# A nanobody on the helical face of a MarR regulator

The surface covered by this nanobody is mostly helical, a patch of phenylalanine and leucine side chains bordered by acidic residues and a short loop. It belongs to a MarR family winged helix-turn-helix transcriptional regulator from Apilactobacillus kunkeei. All structures and binding effects here are computed, and none is measured.

Target sequence: MHPTNLQNNLISMQISVIDFLTLFKDQEMFQKDIEHEFNIRRSTASTLLKRMEDKGLIRRAESNKDARQKQVILTDLAVQYEDDIQKFKVETQQQIHSFLSDEEYASLESSLDKIIKHMGD

Starting nanobody: QVQLVESGGGLVQAGGSLRLSCAVSGRTFGLKAYGWFRQAPGKEREFVAGIPVFYTTSYVADSAKGRFTISRDNAKNSVYLQMDSLKPEDTALYYCAAALEYFSPKRNKPSDVDYWGQGTQVTVSS

Predicted complex (target, then binder):
């Protein structure tokens, strides 16, 4: 297996978290929001976020709303990756659209969403 | 294309609760967000709440925070707005909305919506 492919597989969840935090950047986000959204256990979320923090993708900050929890905040590096993620999503969608009718694409997208959510265990 | 059909509106006393439903049918390809907007008499249509297609976390307007919750049920192809602690100021025609881009604090205007439902009336009496 090519090392780049392994890194891409391990990074896919980190990319999803970056996308998620970007979408909700106008509110305080906490580890529990990531646990809930991605249906992952606290220990799994802690390990994931620690790795992202070590890579400089996130930082923790005190909360103005809940002193018991620290915010999870994207760094500038992660924001830069978000731009690349959006380009990739648009390009991939356009490429798949060139192969499929609008009906076929809608059915595929719905089916893939269900499969991904089911396999996320 | 996409069809959005709201239900669950009605008359309720202040402090009460209602749950609006939006049945989604037709071609949903490319949709990134669902939401609820409302229009009181003599006012512009305004954003209430939104939920991205790929996430369960939602975005709620300040006027509705703590009182309204948006959710989805993919099995029923439905979007819901749970409205609690209702006030007379919440009286409006409520519209289900769908969009090709996510809603956000900077993208929550009627012009950002790609598909509208017909609306369901909510009336909150004193």
């Amino acid at each position: 297996m090519h090392p780049t492919n392994l890194q891409n597989n391990l990074i896919s969840m980190q990319i999803s978290v970056i996308d998620f935090l970007t979408l909700f950047k106008d509110q305080e986000m906490f580890q529990k929001d990531i646990e809930h959204e991605f249906n992952i256990r606290r220990s799994t979320a802690s390990t994931l976020l620690k790795r992202m923090e070590d890579k400089g993708l996130i930082r923790r900050a005190e909360s103005n709303k809940d002193a018991r929890q620290k915010q999870v905040i994207l760094t500038d590096l992660a924001v830069q990756y978000e731009d690349d993620i959006q380009k990739f999503k648009v390009e991939t969608q356009q490429q798949i659209h060139s192969f499929l009718s609008d009906e076929e694409y809608a059915s595929l997208e719905s089916s893939l969403d269900k499969i991904i959510k089911h396999m996320g265990d | 294309q996409v069809q959005l059909v709201e239900s669950g509106g009605g008359l309720v006393q202040a402090g009460g609760s209602l749950r609006l439903s939006c049945a989604v049918s037709g071609r949903t390809f490319g949709l990134k967000a669902y939401g609820w907007f409302r229009q009181a008499p003599g006012k512009e249509r305004e954003f209430v709440a939104g939920i991205p297609v790929f996430y369960t976390t939602s975005y709620v307007a300040d006027s509705a925070k703590g009182r309204f919750t948006i959710s989805r049920d993919n099995a029923k192809n439905s979007v819901y707005l749970q409205m609690d602690s209702l006030k007379p100021e919440d009286t409006a025609l409520y519209y289900c909305a769908a969009a090709l881009e996510y809603f956000s604090p900077k993208r929550n205007k009627p012009s950002d919506v790609d598909y509208w439902g017909q609306g369901t009336q909510v009336t909150v009496s004193s």

Numbering runs sequentially along each chain rather than by an antibody scheme. Each round makes replacements in the parent sequence, the best design so far, and is compared with it.

## CDR2 and the neighbouring loops

Round 1 changes Y to N at position 55 in CDR2. The tyrosine hydrogen-bonds to target D19 and rests against F20, L23, E37 and F38. With this replacement, binding is predicted to weaken. No reliable pose emerges, probably because asparagine is too small and polar to cover that hydrophobic patch.

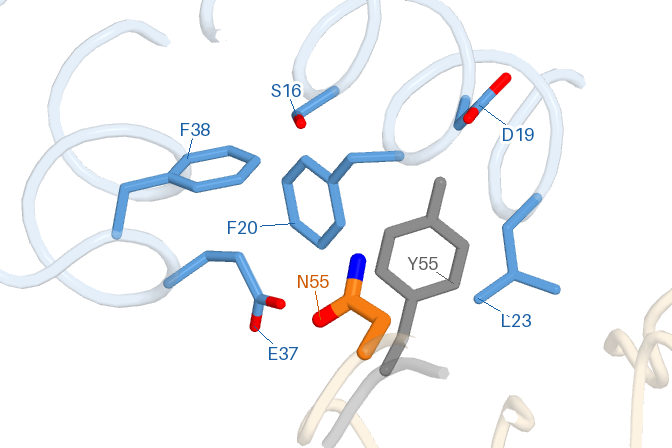
Y to N at position 55 near target D19, F20, L23 and F38, with the old side chain gray, the new one orange and target residues blue. Dashes in these pictures mark polar contacts in a single prediction; the discussion ignores those that don't recur across predictions.

Round 2 combines Y to M at position 55, T to Y at position 56 and Y to L at position 102 in CDR3. Binder T56 hydrogen-bonds to target E37 through backbone and side chain, while both tyrosines touch target L23. Judged against the parent sequence, the set confers diminished predicted binding. The variant has no dependable placement, and no single replacement can be blamed.

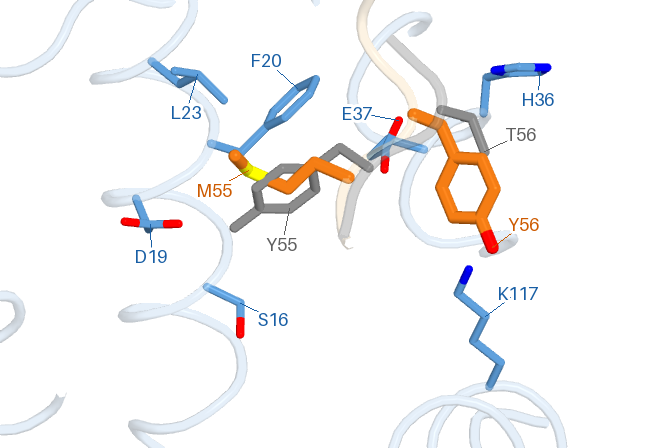
Y to M at position 55 and T to Y at position 56, near target F20, L23 and E37.

Round 3 makes G to V at position 30 in CDR1 and T to V at position 57. The glycine has no lasting contact, whereas the threonine lies against target F20 and F24 and hydrogen-bonds to E37. Our model suggests that the pair hinders recognition. The pose is unresolved; losing the threonine hydroxyl or the glycine's flexibility could be responsible.

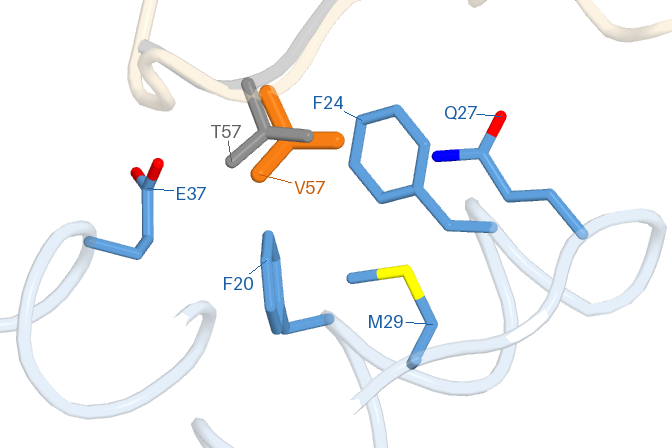
T to V at position 57, near target F20, F24 and E37.

Round 4 brings G to L at position 30, Y to H at position 55 and Y to D at position 102, altering the free glycine and both tyrosines on target L23. The variant is expected to associate less readily than its parent. It finds no convincing pose, perhaps because more polar groups now face a hydrophobic surface.

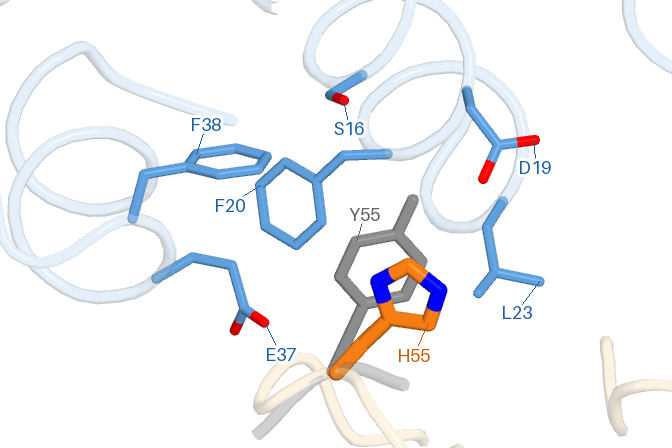
Y to H at position 55, near target D19, F20, L23 and F38.

Round 5 changes R to D at position 27 in CDR1, where the arginine only grazes target A106. Predicted binding stays about the same, and the parent is retained. The pose shifts and the aspartate lies near the like charge of target D102, apparently at little cost at this edge of the site.

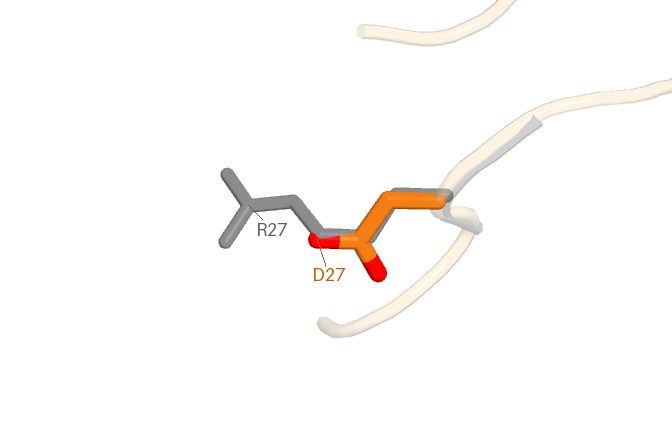
R to D at position 27, with no target residue close enough to be drawn.

Round 6 pairs Y to S at position 55 with Y to F at position 102, again changing both tyrosines that meet target L23. Against the parent sequence, computed binding is diminished. No pose is trustworthy. Serine's lack of a ring is the likelier cause, though this round cannot separate the two replacements.

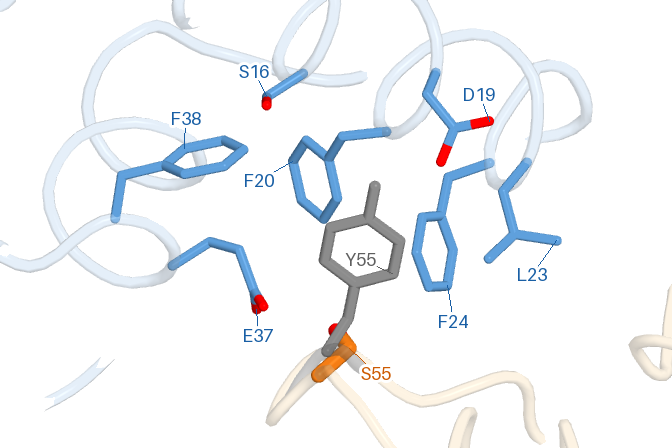
Y to S at position 55, near target F20, L23 and F38.

## The hydrophobic patch and its acidic rim

Round 7 makes T to R at position 57 and Y to V at position 102. The threonine contacts target F20, F24 and E37, and the tyrosine contacts L23. Our model suggests that the pair enhances recognition, and it becomes the parent sequence.

Binder R57 keeps the phenylalanine contacts and the backbone bond to target E37, and adds packing on M29, a hydrogen bond to Q27 and a salt bridge with D33. Binder V102 still meets target L23, although binder P52 no longer does. Arginine's hydrocarbon stem and charged tip plausibly suit this mixed surface, but the gain belongs to the pair.

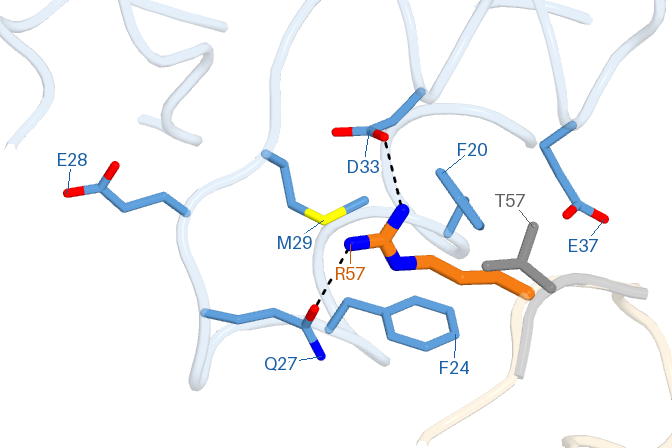
T to R at position 57, near target F20, F24, Q27, M29 and D33.

Round 8 changes R to I at position 57, replacing the side chain that reaches target Q27, M29 and D33. The variant is predicted to associate far less readily. It has no reliable pose, suggesting that hydrophobic bulk cannot substitute for arginine's reach and charge.

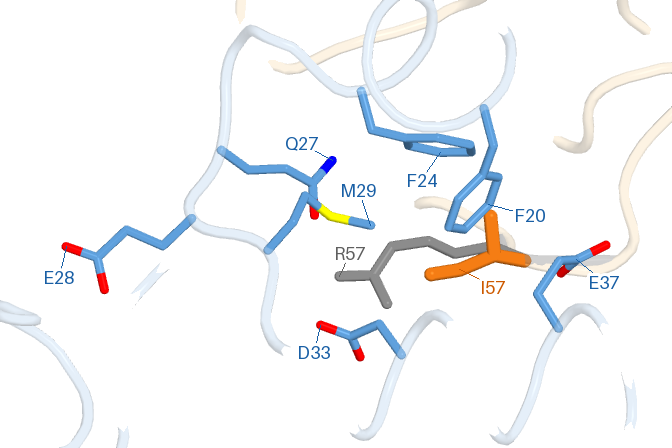
R to I at position 57, near target F24, Q27, M29 and D33.

Round 9 combines T to I at position 56, which bonds to target E37, with R to K at position 57, which bridges to D33. With both introduced, predicted binding weakens greatly. The placement is uncertain. Lysine keeps the charge while isoleucine removes a hydroxyl, so lysine alone cannot be judged.

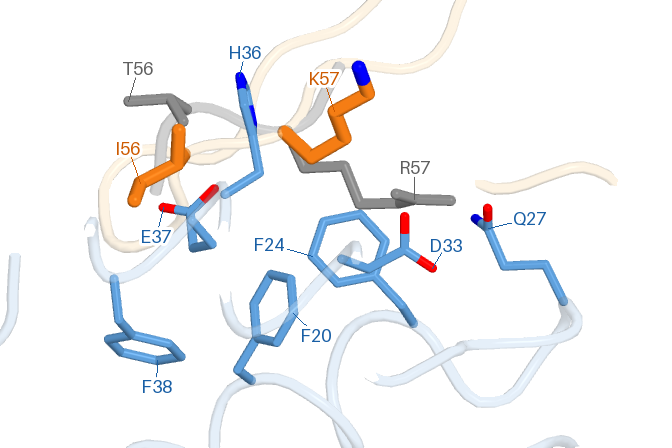
T to I at position 56 and R to K at position 57, near target D33 and E37.

Round 10 changes Y to A at position 55, removing the ring that lies on target F20, L23 and F38. Judged against the parent sequence, this confers greatly diminished predicted binding. No firm pose remains, presumably because a methyl group leaves the patch uncovered.

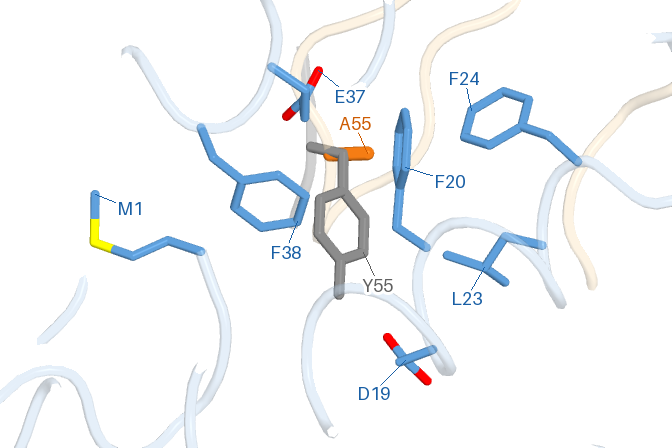
Y to A at position 55, near target F20, L23 and F38.

Round 11 changes Y to R at position 59, a CDR2 residue with no steady target contact. Our model suggests enhanced recognition, and the replacement is carried forward. The arginine lies on target F24, hydrogen-bonds to the backbone of L23 and forms a salt bridge with D26. Binder S104 and K106 lose their contacts with that aspartate, but direct charge pairing appears to outweigh the loss.

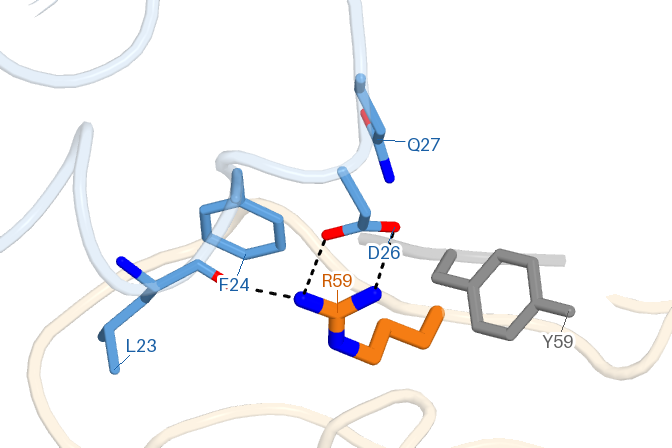
Y to R at position 59, near target L23, F24 and D26.

Round 12 changes T to H at position 56, a hydrogen-bond partner of target E37. The variant is expected to associate far less readily than its parent. Its pose is unresolved. Histidine can donate hydrogen bonds, but its larger ring probably cannot reproduce threonine's geometry.

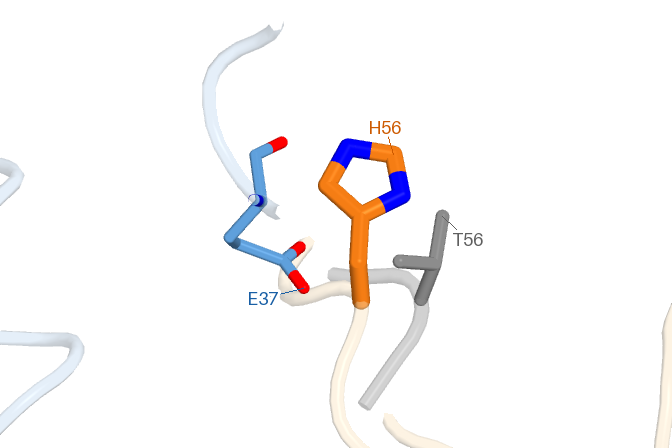
T to H at position 56, beside target E37.

Round 13 changes R to S at position 57, where arginine extends from target F20 and F24 to D33. With serine, predicted binding falls sharply. Serine touches both phenylalanines and hydrogen-bonds to E37, much as the original threonine does, but misses Q27, M29 and D33. Those more distant contacts therefore seem to account for arginine's value.

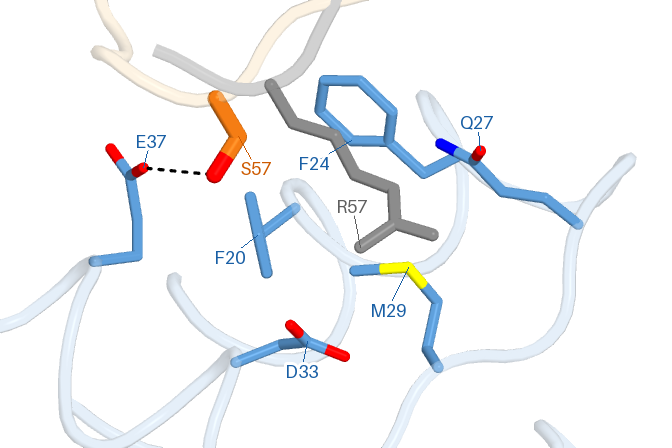
R to S at position 57, near target F20, F24, D33 and E37.

## The CDR1 flank and the central contacts

Round 14 makes F to I at position 29 and Y to F at position 55. In this parent, binder F29 touches target E109 and L112 and bonds through its backbone to D113, while binder Y55 covers the central patch and bonds to D19. The pair confers diminished predicted binding.

The pose shifts, taking binder I29 to target Q93. Binder F55 keeps the packing without the hydrogen bond. Binder S104 regains its bond to target D26, while binder P105 leaves that residue and binder R59 loses its salt bridge and its bond to target L23. This rearrangement may explain the decline.

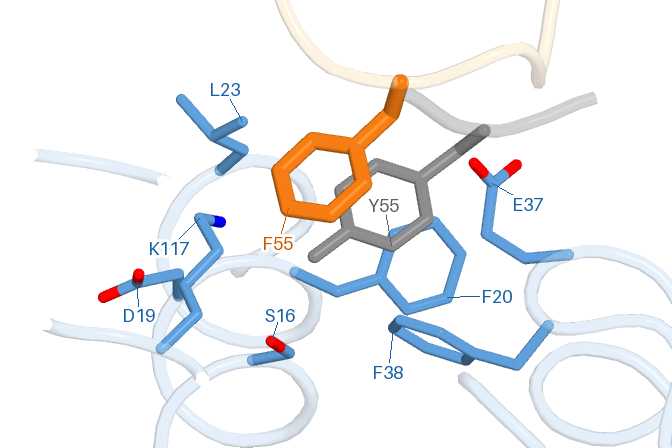
Y to F at position 55, near target D19, F20, L23 and F38.

Round 15 makes F to I at position 29 and Y to F at position 55, with the same starting contacts, plus S to T at position 104, a CDR3 residue with no lasting contact in the parent. Our model suggests that this set enhances recognition, and it becomes the parent sequence.

Binder I29 meets target E109, binder F55 covers the patch, binder P52 returns to target L23, and binder R59 keeps its bonds. Only T104 distinguishes this variant from the previous one, so it makes the difference in this background. Its faint touch on target L23 does not explain why.

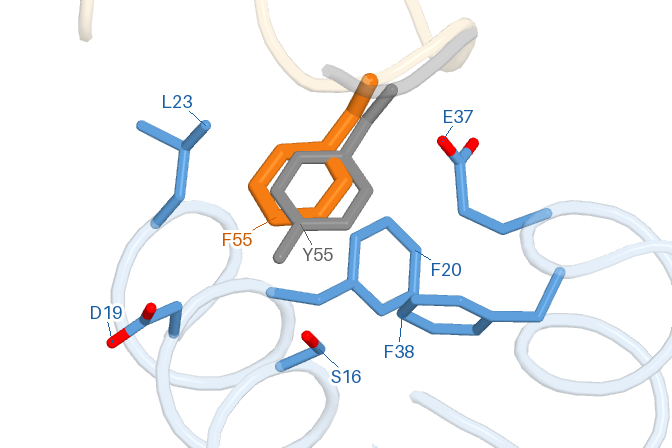
Y to F at position 55, among target S16, D19, F20, L23, E37 and F38.

Round 16 combines F to Y at position 55, R to L at position 57 and R to Y at position 59. The phenylalanine covers the patch, and the arginines pair with target D33 and D26. The variant is predicted to associate far less readily. In a shifted pose, binder Y55 bonds to target D19 again and binder L57 keeps F20, F24 and E37, but binder Y59 makes no steady contact. Losing both salt bridges is the likely cost.

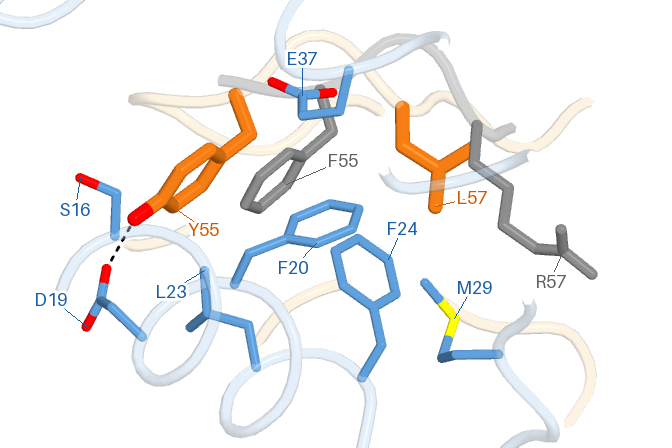
F to Y at position 55 and R to L at position 57, near target D19, F20 and F24.

Round 17 changes only T to I at position 56, beside its hydrogen-bond partner, target E37. Computed binding weakens greatly, and no dependable pose is found. Isoleucine is branched like threonine but larger and without a hydroxyl, which points to a need for a compact donor. This replacement could also account for the result of round 9.

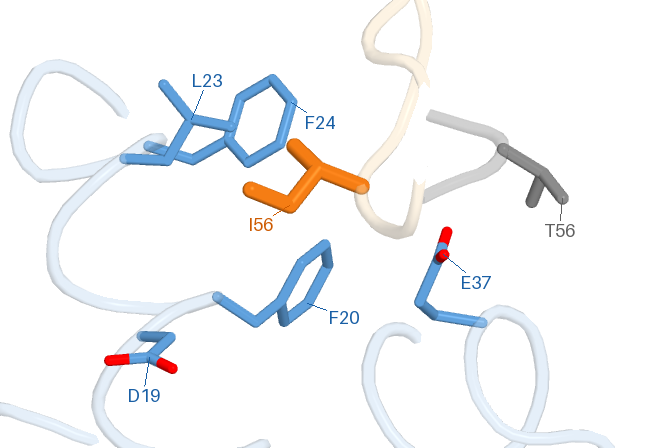
T to I at position 56, near target F20 and E37.

Round 18 pairs T to R at position 28, which just brushes target D113, with T to I at position 56, which bonds to E37. Judged against the parent sequence, the pair confers greatly diminished predicted binding. The pose is again unresolved, and the added arginine evidently does not compensate for the isoleucine.

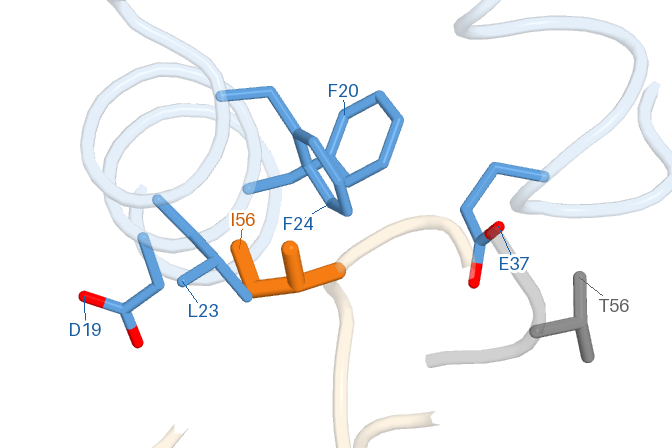
T to I at position 56, near target D19, F20, L23, F24 and E37.

## The whole interface

The best design comes from round 15 and carries I29, F55, R57, R59, V102 and T104. Its predicted binding is far better than that of the starting nanobody, with moderate confidence in the modelled interface.

Final sequence: QVQLVESGGGLVQAGGSLRLSCAVSGRTIGLKAYGWFRQAPGKEREFVAGIPVFFTRSRVADSAKGRFTISRDNAKNSVYLQMDSLKPEDTALYYCAAALEVFTPKRNKPSDVDYWGQGTQVTVSS

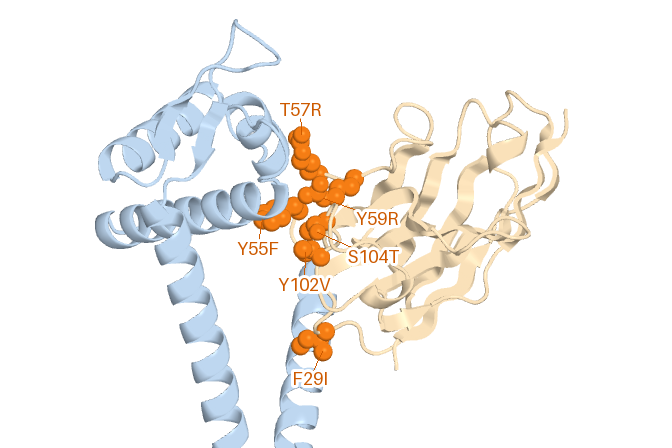
The final complex, with the target pale blue, the binder pale orange and side chains that differ from the start as orange spheres.

The predictions favor an interface carried by CDR2. Binder position 55 needs a large aromatic ring over target F20, L23 and F38, with the hydroxyl dispensable in the right background. Position 56 favors threonine, bonded to target E37. Positions 57 and 59 favor arginines, whose stems lie on target F24 and whose tips reach D33 and D26.

Around this core, binder P52 and V102 meet target L23, binder P105 meets D26, and binder R27 and I29 meet E109, the arginine through a salt bridge. Binder T104 is favored alongside I29 and F55. The replacements to avoid are small or strongly polar residues at position 55, bulkier residues at 56, and uncharged residues at 57 and 59 that give up the pairing with the target's acidic rim.